# Changing a nanobody against an EthD domain-containing protein

The target was an EthD domain-containing protein from leotiomyceta: MPANATVLYPAEADATFDMSYYLKTHMPLVSEKWGPYGLKDWKVVQFAAAPDGSKPYSVAALLTWDSVESIHKALNSEEAKIVLGDVQNFSNKGPLFLPGDIVGTS

The starting nanobody, numbered sequentially rather than by an antibody scheme: QLQLVESGGGLVQAGGSLRLSCTASGSAFSMGWFRQGPGKEREFVAVIVPNFGVTYYVDSVKGRFTISRDNAKNTLYLQMNSLKSEDTAVYYCAADRGFRETRADYWGKGTRVTVSS

The predicted pose of the binder on its target:
Amino acid sequence: MPANATVLYPAEADATFDMSYYLKTHMPLVSEKWGPYGLKDWKVVQFAAAPDGSKPYSVAALLTWDSVESIHKALNSEEAKIVLGDVQNFSNKGPLFLPGDIVGTS
Amino acid sequence: QLQLVESGGGLVQAGGSLRLSCTASGSAFSMGWFRQGPGKEREFVAVIVPNFGVTYYVDSVKGRFTISRDNAKNTLYLQMNSLKSEDTAVYYCAADRGFRETRADYWGKGTRVTVSS
Repeated sequence: MPANATVLYPAEADATFDMSYYLKTHMPLVSEKWGPYGLKDWKVVQFAAAPDGSKPYSVAALLTWDSVESIHKALNSEEAKIVLGDVQNFSNKGPLFLPGDIVGTS
Repeated sequence: QLQLVESGGGLVQAGGSLRLSCTASGSAFSMGWFRQGPGKEREFVAVIVPNFGVTYYVDSVKGRFTISRDNAKNTLYLQMNSLKSEDTAVYYCAADRGFRETRADYWGKGTRVTVSS
């Protein structure tokens, strides 16, 4: 069953995020290291404020995978050390990682 | 500023067990343990990345050491079983905004573990 992982970076007063590095370096690195484990594509969203004016997150990555098992294999790989080790180069806050089955599409 | 305070070090016979604790004043992307043996460089031991639910270990401790975290207590643990004389070292709690096997952003003062034969 195809899966999605959503990665969310918080929008706090002291949070920093280098979008240029993320798009030019980090996400290509993610594709290179985790593509062999079943990562199929990614999208990056730069959030606007919610309708109530709040903005709990600043950036999301939406990662399409072959399955939840594929996500778990990627996370437990040696290559994961390189991917997770790169976070400090673009963000001073750790993201949330939210994997799940894609149970419906249009 | 993240504060890290280790405890649980001591003297133990080879084959024995110890559990190290590290109380943190906050959270970080990764939290882990490094150690420095006599006359050696500080080396990576174990790390947990809580938001991803993963742990990594240096090969020499795999199967003997277990890293864990109690989120409610904001406390990191290292359960050390089947201890060997080579495990004698000062153990440092560490926290980082990323994950690196050679350094971290924040360090505790260390707790000493001595394994006697």

Every structure and effect on binding described here was computed, with nothing measured in a lab.

## R97K and F99Y

The first mutant was predicted to bind far worse than the starting design, which served as the reference. Binder Arg97 had rested against target Gln88 and Asn92, and binder Phe99 against target Lys81. Although the changes preserved a positive charge and an aromatic ring, no reliable binding pose emerged.

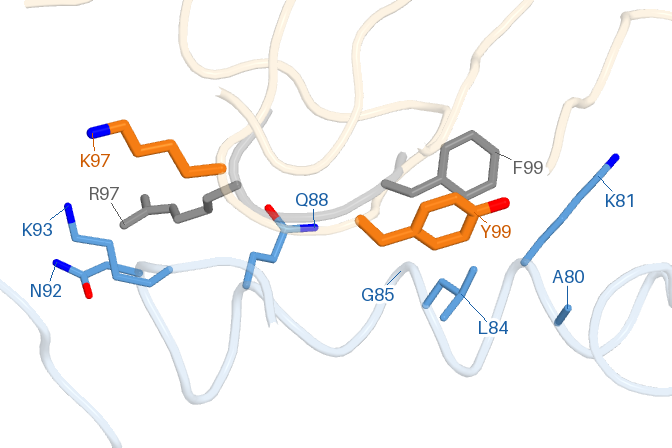
R97K and F99Y overlaid on the reference pose, with old side chains gray, new ones orange and target residues, including Lys81, Gln88 and Asn92, blue. Each close-up shows one of several predicted models, with close polar atoms joined by dashes; a bond that most other predictions lack is treated as absent in the text.

## F52G and Y56V

Predicted binding became much worse. Binder Phe52 had covered a hydrophobic patch of target Leu75, Leu84, Pro95 and Phe97, while binder Tyr56 hydrogen-bonded to the backbone of Leu75. Removing both rings probably cost too much packing, and the mutant could not be placed confidently.

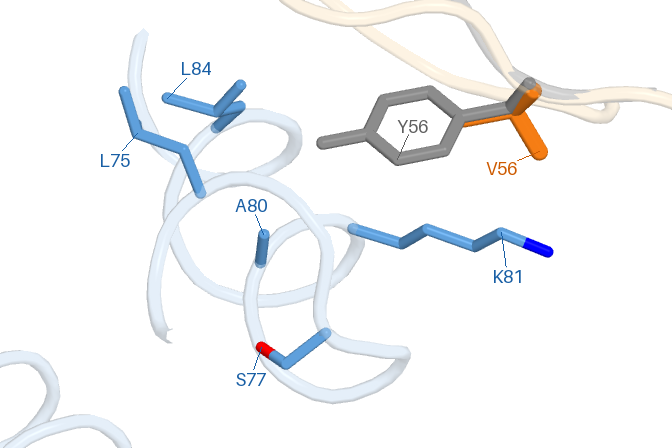
Y56V on the reference pose, near target Leu75, Ala80 and Lys81.

## Y56T and F99R

This pair was also predicted to bind far worse, with an uncertain pose. Both original rings had touched target Lys81. Threonine was probably too short to replace the tyrosine, and arginine may have been repelled by that lysine.

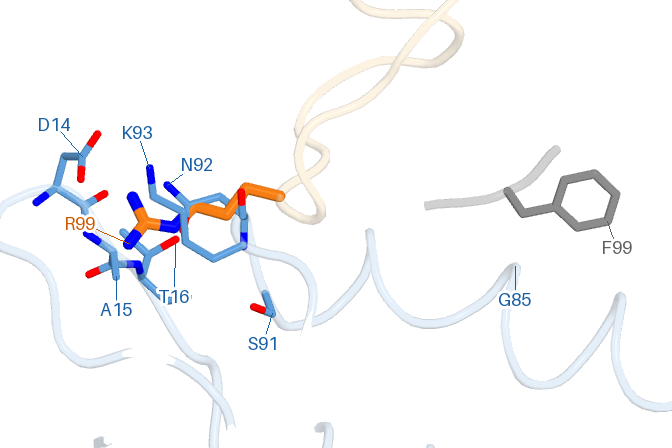
F99R on the reference pose, with target Asp14, Gly85 and Asn92.

## F29Y and E101F

The prediction was for much worse binding, with no dependable pose. Binder Phe29 had nestled against target Leu84, Val87, Gly94 and Pro95, a nonpolar setting for an added hydroxyl. Replacing binder Glu101 also removed its salt bridge to target Lys81, so either change could have been responsible.

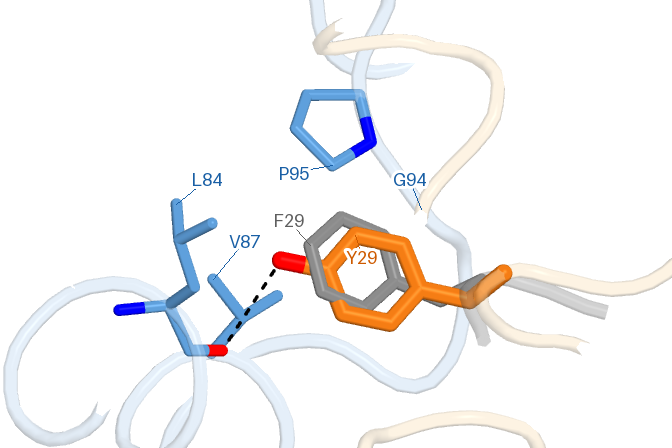
F29Y beside target Leu84, Val87, Gly94 and Pro95.

## F29A and F52Y

These changes made predicted binding far worse and left the pose unresolved. The binder's two phenylalanines had shared target Leu84 and Pro95. Alanine may have opened a gap there, while tyrosine brought a polar group to a greasy surface.

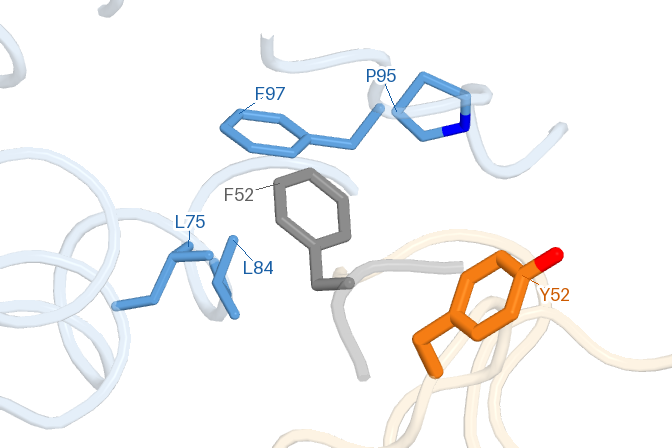
F52Y on the reference pose, among target Leu75, Leu84, Pro95 and Phe97.

## F29M and R97A

Much worse binding was predicted here too. Flexible methionine replaced the flat ring lying on target Gly94 and Pro95, and alanine lacked arginine's reach toward target Gln88 and Asn92. The new contacts were too uncertain to interpret.

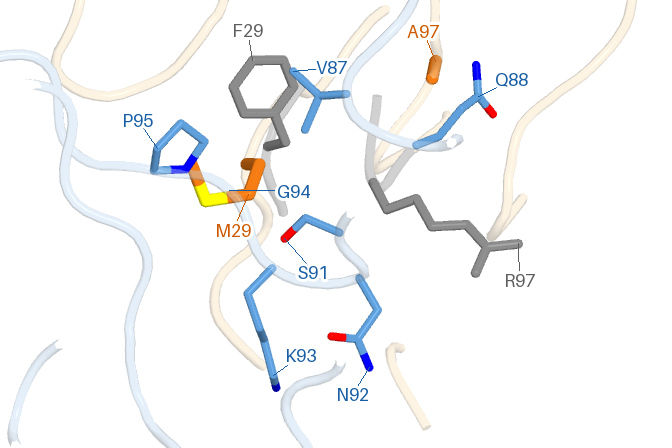
F29M and R97A on the reference pose, near target Gln88, Asn92 and Pro95.

## F52S and F99T

The mutant was predicted to bind far worse and found no convincing placement. Small hydroxyl-bearing side chains probably could not replace the broad contact that the rings had made with the target's hydrophobic patch and Lys81.

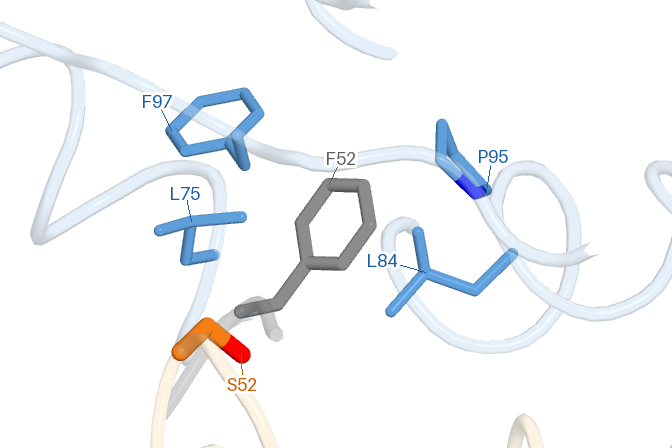
F52S on the reference pose, facing target Leu75, Leu84, Pro95 and Phe97.

## F52N and E101R

Modelled binding was again much worse, and the pose was unreliable. Asparagine offered a polar amide to the target's hydrophobic patch, while arginine reversed the charge that had paired with target Lys81. Both were plausible penalties.

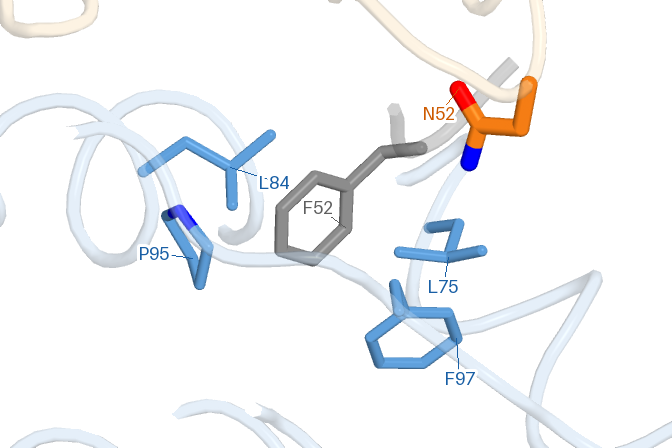
F52N on the reference pose, with target Leu75, Leu84, Pro95 and Phe97.

## R97K and G98L

This mutant was predicted to bind far better and became the reference. Binder Gly98 had only grazed target Leu84 and Gln88, whereas leucine packed against target Gln88, Asn92 and Lys93, covering the old arginine's partners. Binder Lys97 formed a hydrogen bond between its backbone and that of target Gly94.

Elsewhere, binder Val54 gained contact with target Leu84, and binder Tyr56 lost its hydrogen bond. The added packing and backbone pairing probably outweighed that loss, though neither change was tested alone.

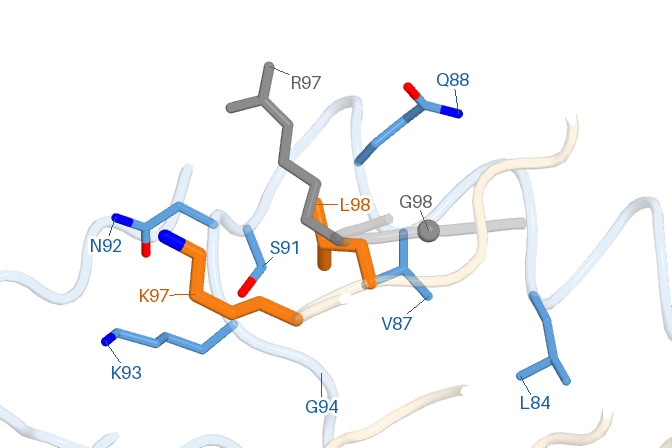
R97K and G98L beside target Gln88, Asn92, Lys93 and Gly94.

## N51Y and V54N

Against the new reference, predicted binding was far worse, with no trustworthy pose. Binder Asn51 had hydrogen-bonded to the backbone of target Phe97, and binder Val54 had touched target Leu75 and Leu84. Tyrosine was probably too long for that bond, and asparagine too polar for the leucines.

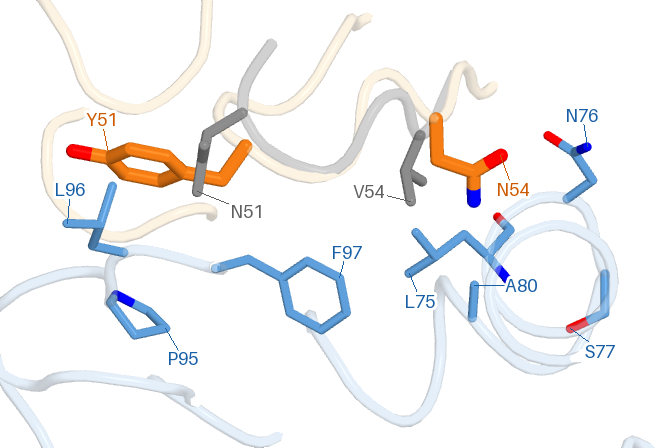
N51Y and V54N on the reference pose, near target Leu75, Leu96 and Phe97.

## Y56E and L98E

With two new glutamates, the nanobody was predicted to bind much worse and lacked a clear pose. Binder Tyr56 had leaned on target Lys81, and binder Leu98 on target Gln88, Asn92 and Lys93. Any attraction to those lysines apparently failed to make up for lost packing.

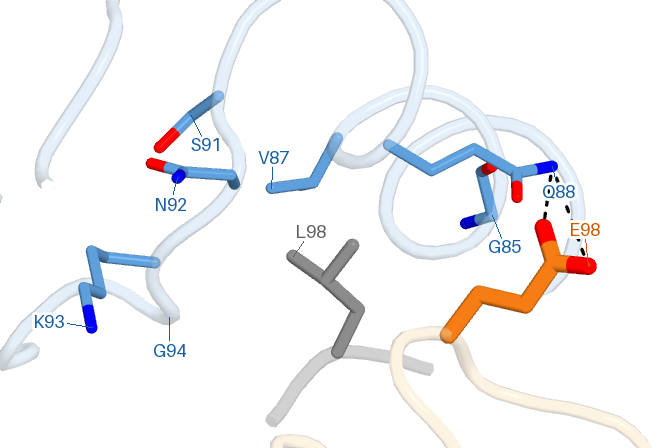
L98E near target Gln88, Asn92 and Lys93.

## N51Y and F99V

This combination was predicted to bind far worse, its placement uncertain. It removed the amide that bonded to target Phe97 and shrank the side chain spanning target Lys81, Leu84 and Gly85. Both N51Y mutants carried a second change, so the tyrosine's own effect remained unknown.

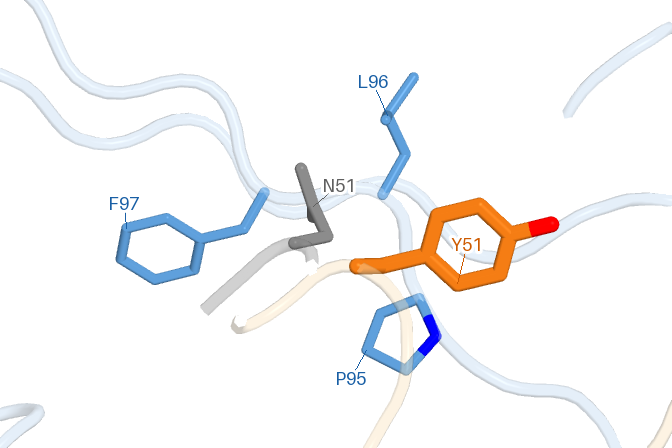
N51Y beside target Pro95, Leu96 and Phe97.

## F29W and R100E

Computed binding was much worse, with no settled pose. Tryptophan may have been too bulky where binder Phe29 met target Gly94 and Pro95. Glutamate both shortened and reversed the charge of binder Arg100, which had touched target Gln88.

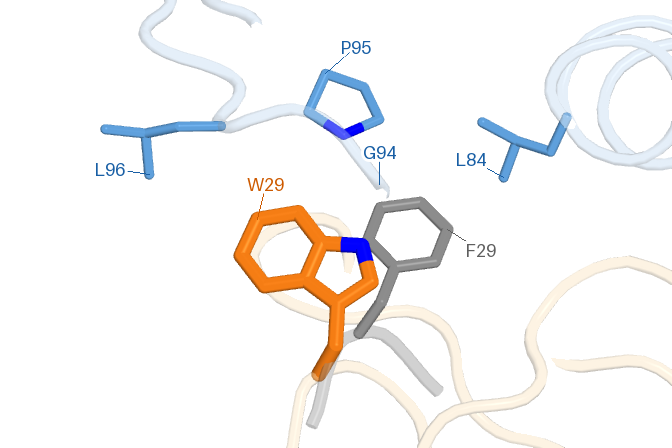
F29W on the reference pose, near target Leu84, Gly94 and Pro95.

## F29L and K97N

Far worse binding was predicted for this pair. Yet binder Leu29 still touched target Gly94 and Pro95, and binder Asn97 kept the backbone bond to Gly94. Binder Val54 lost target Leu84, but the contacts did not explain so large a drop.

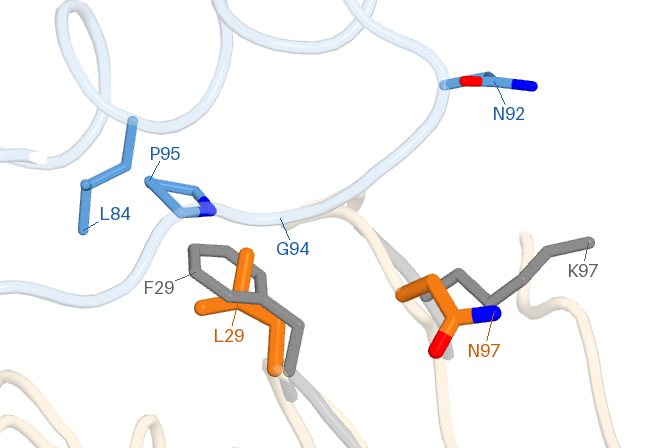
F29L and K97N with target Leu84, Asn92, Gly94 and Pro95.

## F29V and K97T

The mutant was predicted to bind much worse and could not be positioned reliably. Valine offered less surface to target Gly94 and Pro95. Threonine, which branches close to the main chain, may have disturbed the backbone pairing with Gly94.

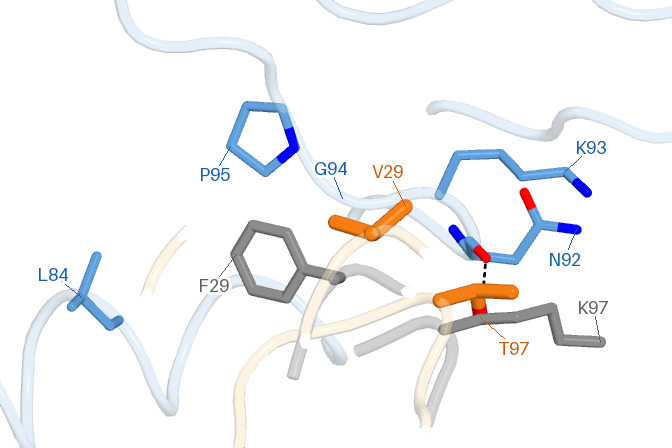
F29V and K97T near target Asn92, Gly94 and Pro95.

## T55S and F99Y

Together these changes were predicted to make the nanobody bind better, and both were carried into the reference. Binder residue 55 made no lasting target contact before or after, while binder Tyr99 kept the ring's packing on target Lys81, Leu84 and Gly85. Binder Tyr56 regained its hydrogen bond to the backbone of target Leu75, and binder Val54 lost target Leu84.

A small shift in the fit may explain the gain. R97K and F99Y, which had fared badly together in the starting design, were now both present, suggesting that their effect depended on other residues, such as binder Leu98.

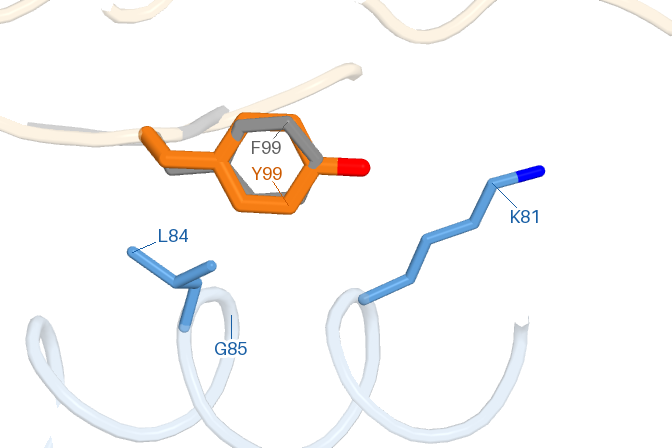
F99Y beside target Lys81, Leu84 and Gly85.

## N51F and L98T

Predicted binding was far worse than for the updated reference. Binder Phe51 touched target Leu96 but gave up the hydrogen bond to target Phe97. Binder Thr98 retained target Gln88, Asn92 and Lys93 but no longer reached Val87. The new contact apparently could not offset these losses.

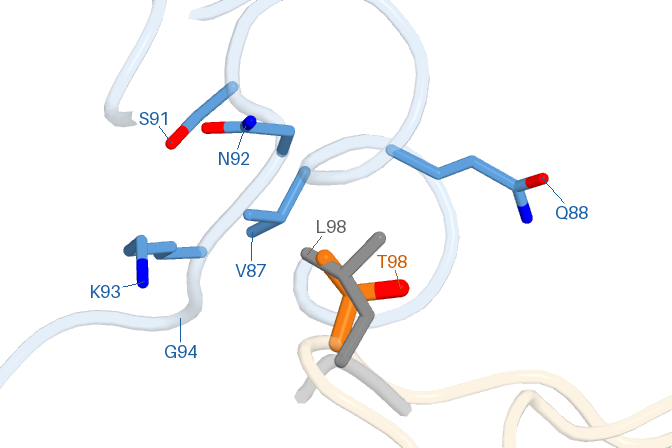
L98T among target Val87, Gln88, Asn92 and Lys93.

## F29M and F52P

This mutant was predicted to bind much worse, without a credible pose. Both rings flanking target Pro95 were gone, and proline may also have distorted the binder's loop.

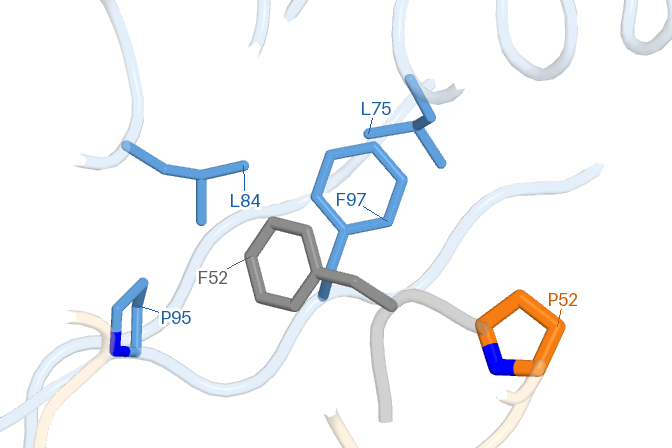
F52P on the reference pose, with target Leu75, Leu84, Pro95 and Phe97.

## The final design: T55S, R97K, G98L and F99Y

The best design, predicted to bind far better than the start and with a confidently modelled interface, was: QLQLVESGGGLVQAGGSLRLSCTASGSAFSMGWFRQGPGKEREFVAVIVPNFGVSYYVDSVKGRFTISRDNAKNTLYLQMNSLKSEDTAVYYCAADKLYRETRADYWGKGTRVTVSS

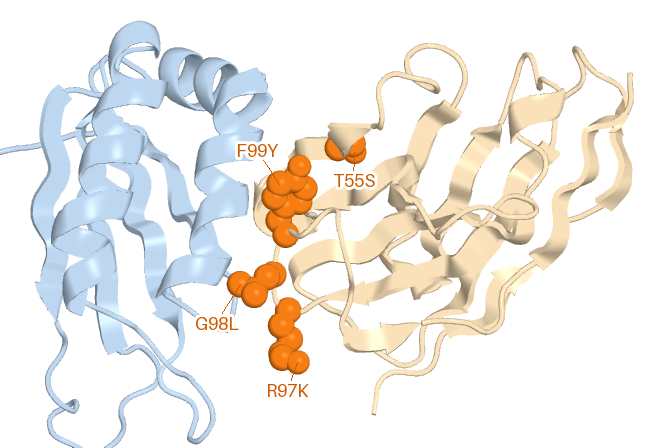
The final complex, with the target pale blue, the binder pale orange and the changed side chains as orange spheres.

## What this target wanted

The predictions favored aromatic rings on the target's nonpolar surface: binder Phe52 over target Leu75, Leu84, Pro95 and Phe97, and binder Phe29 against target Gly94 and Pro95. They also favored leucine at binder position 98, reaching target Val87, Gln88, Asn92 and Lys93, and tyrosines at binder positions 56 and 99 around target Lys81.

The favored hydrogen bonds went to the target's backbone: binder Asn51 to Phe97, binder Tyr56 to Leu75, and the main chain of binder Lys97 to Gly94. Binder Lys62, never varied, formed a salt bridge with target Glu78 but also lay near the like charge of target Lys81.

The predictions argued against replacing binder Phe29, Asn51 or Phe52, removing the rings at 56 and 99, or making position 98 polar. Because every mutant carried two changes, these preferences were inferred from pairs, and no single residue's contribution was isolated.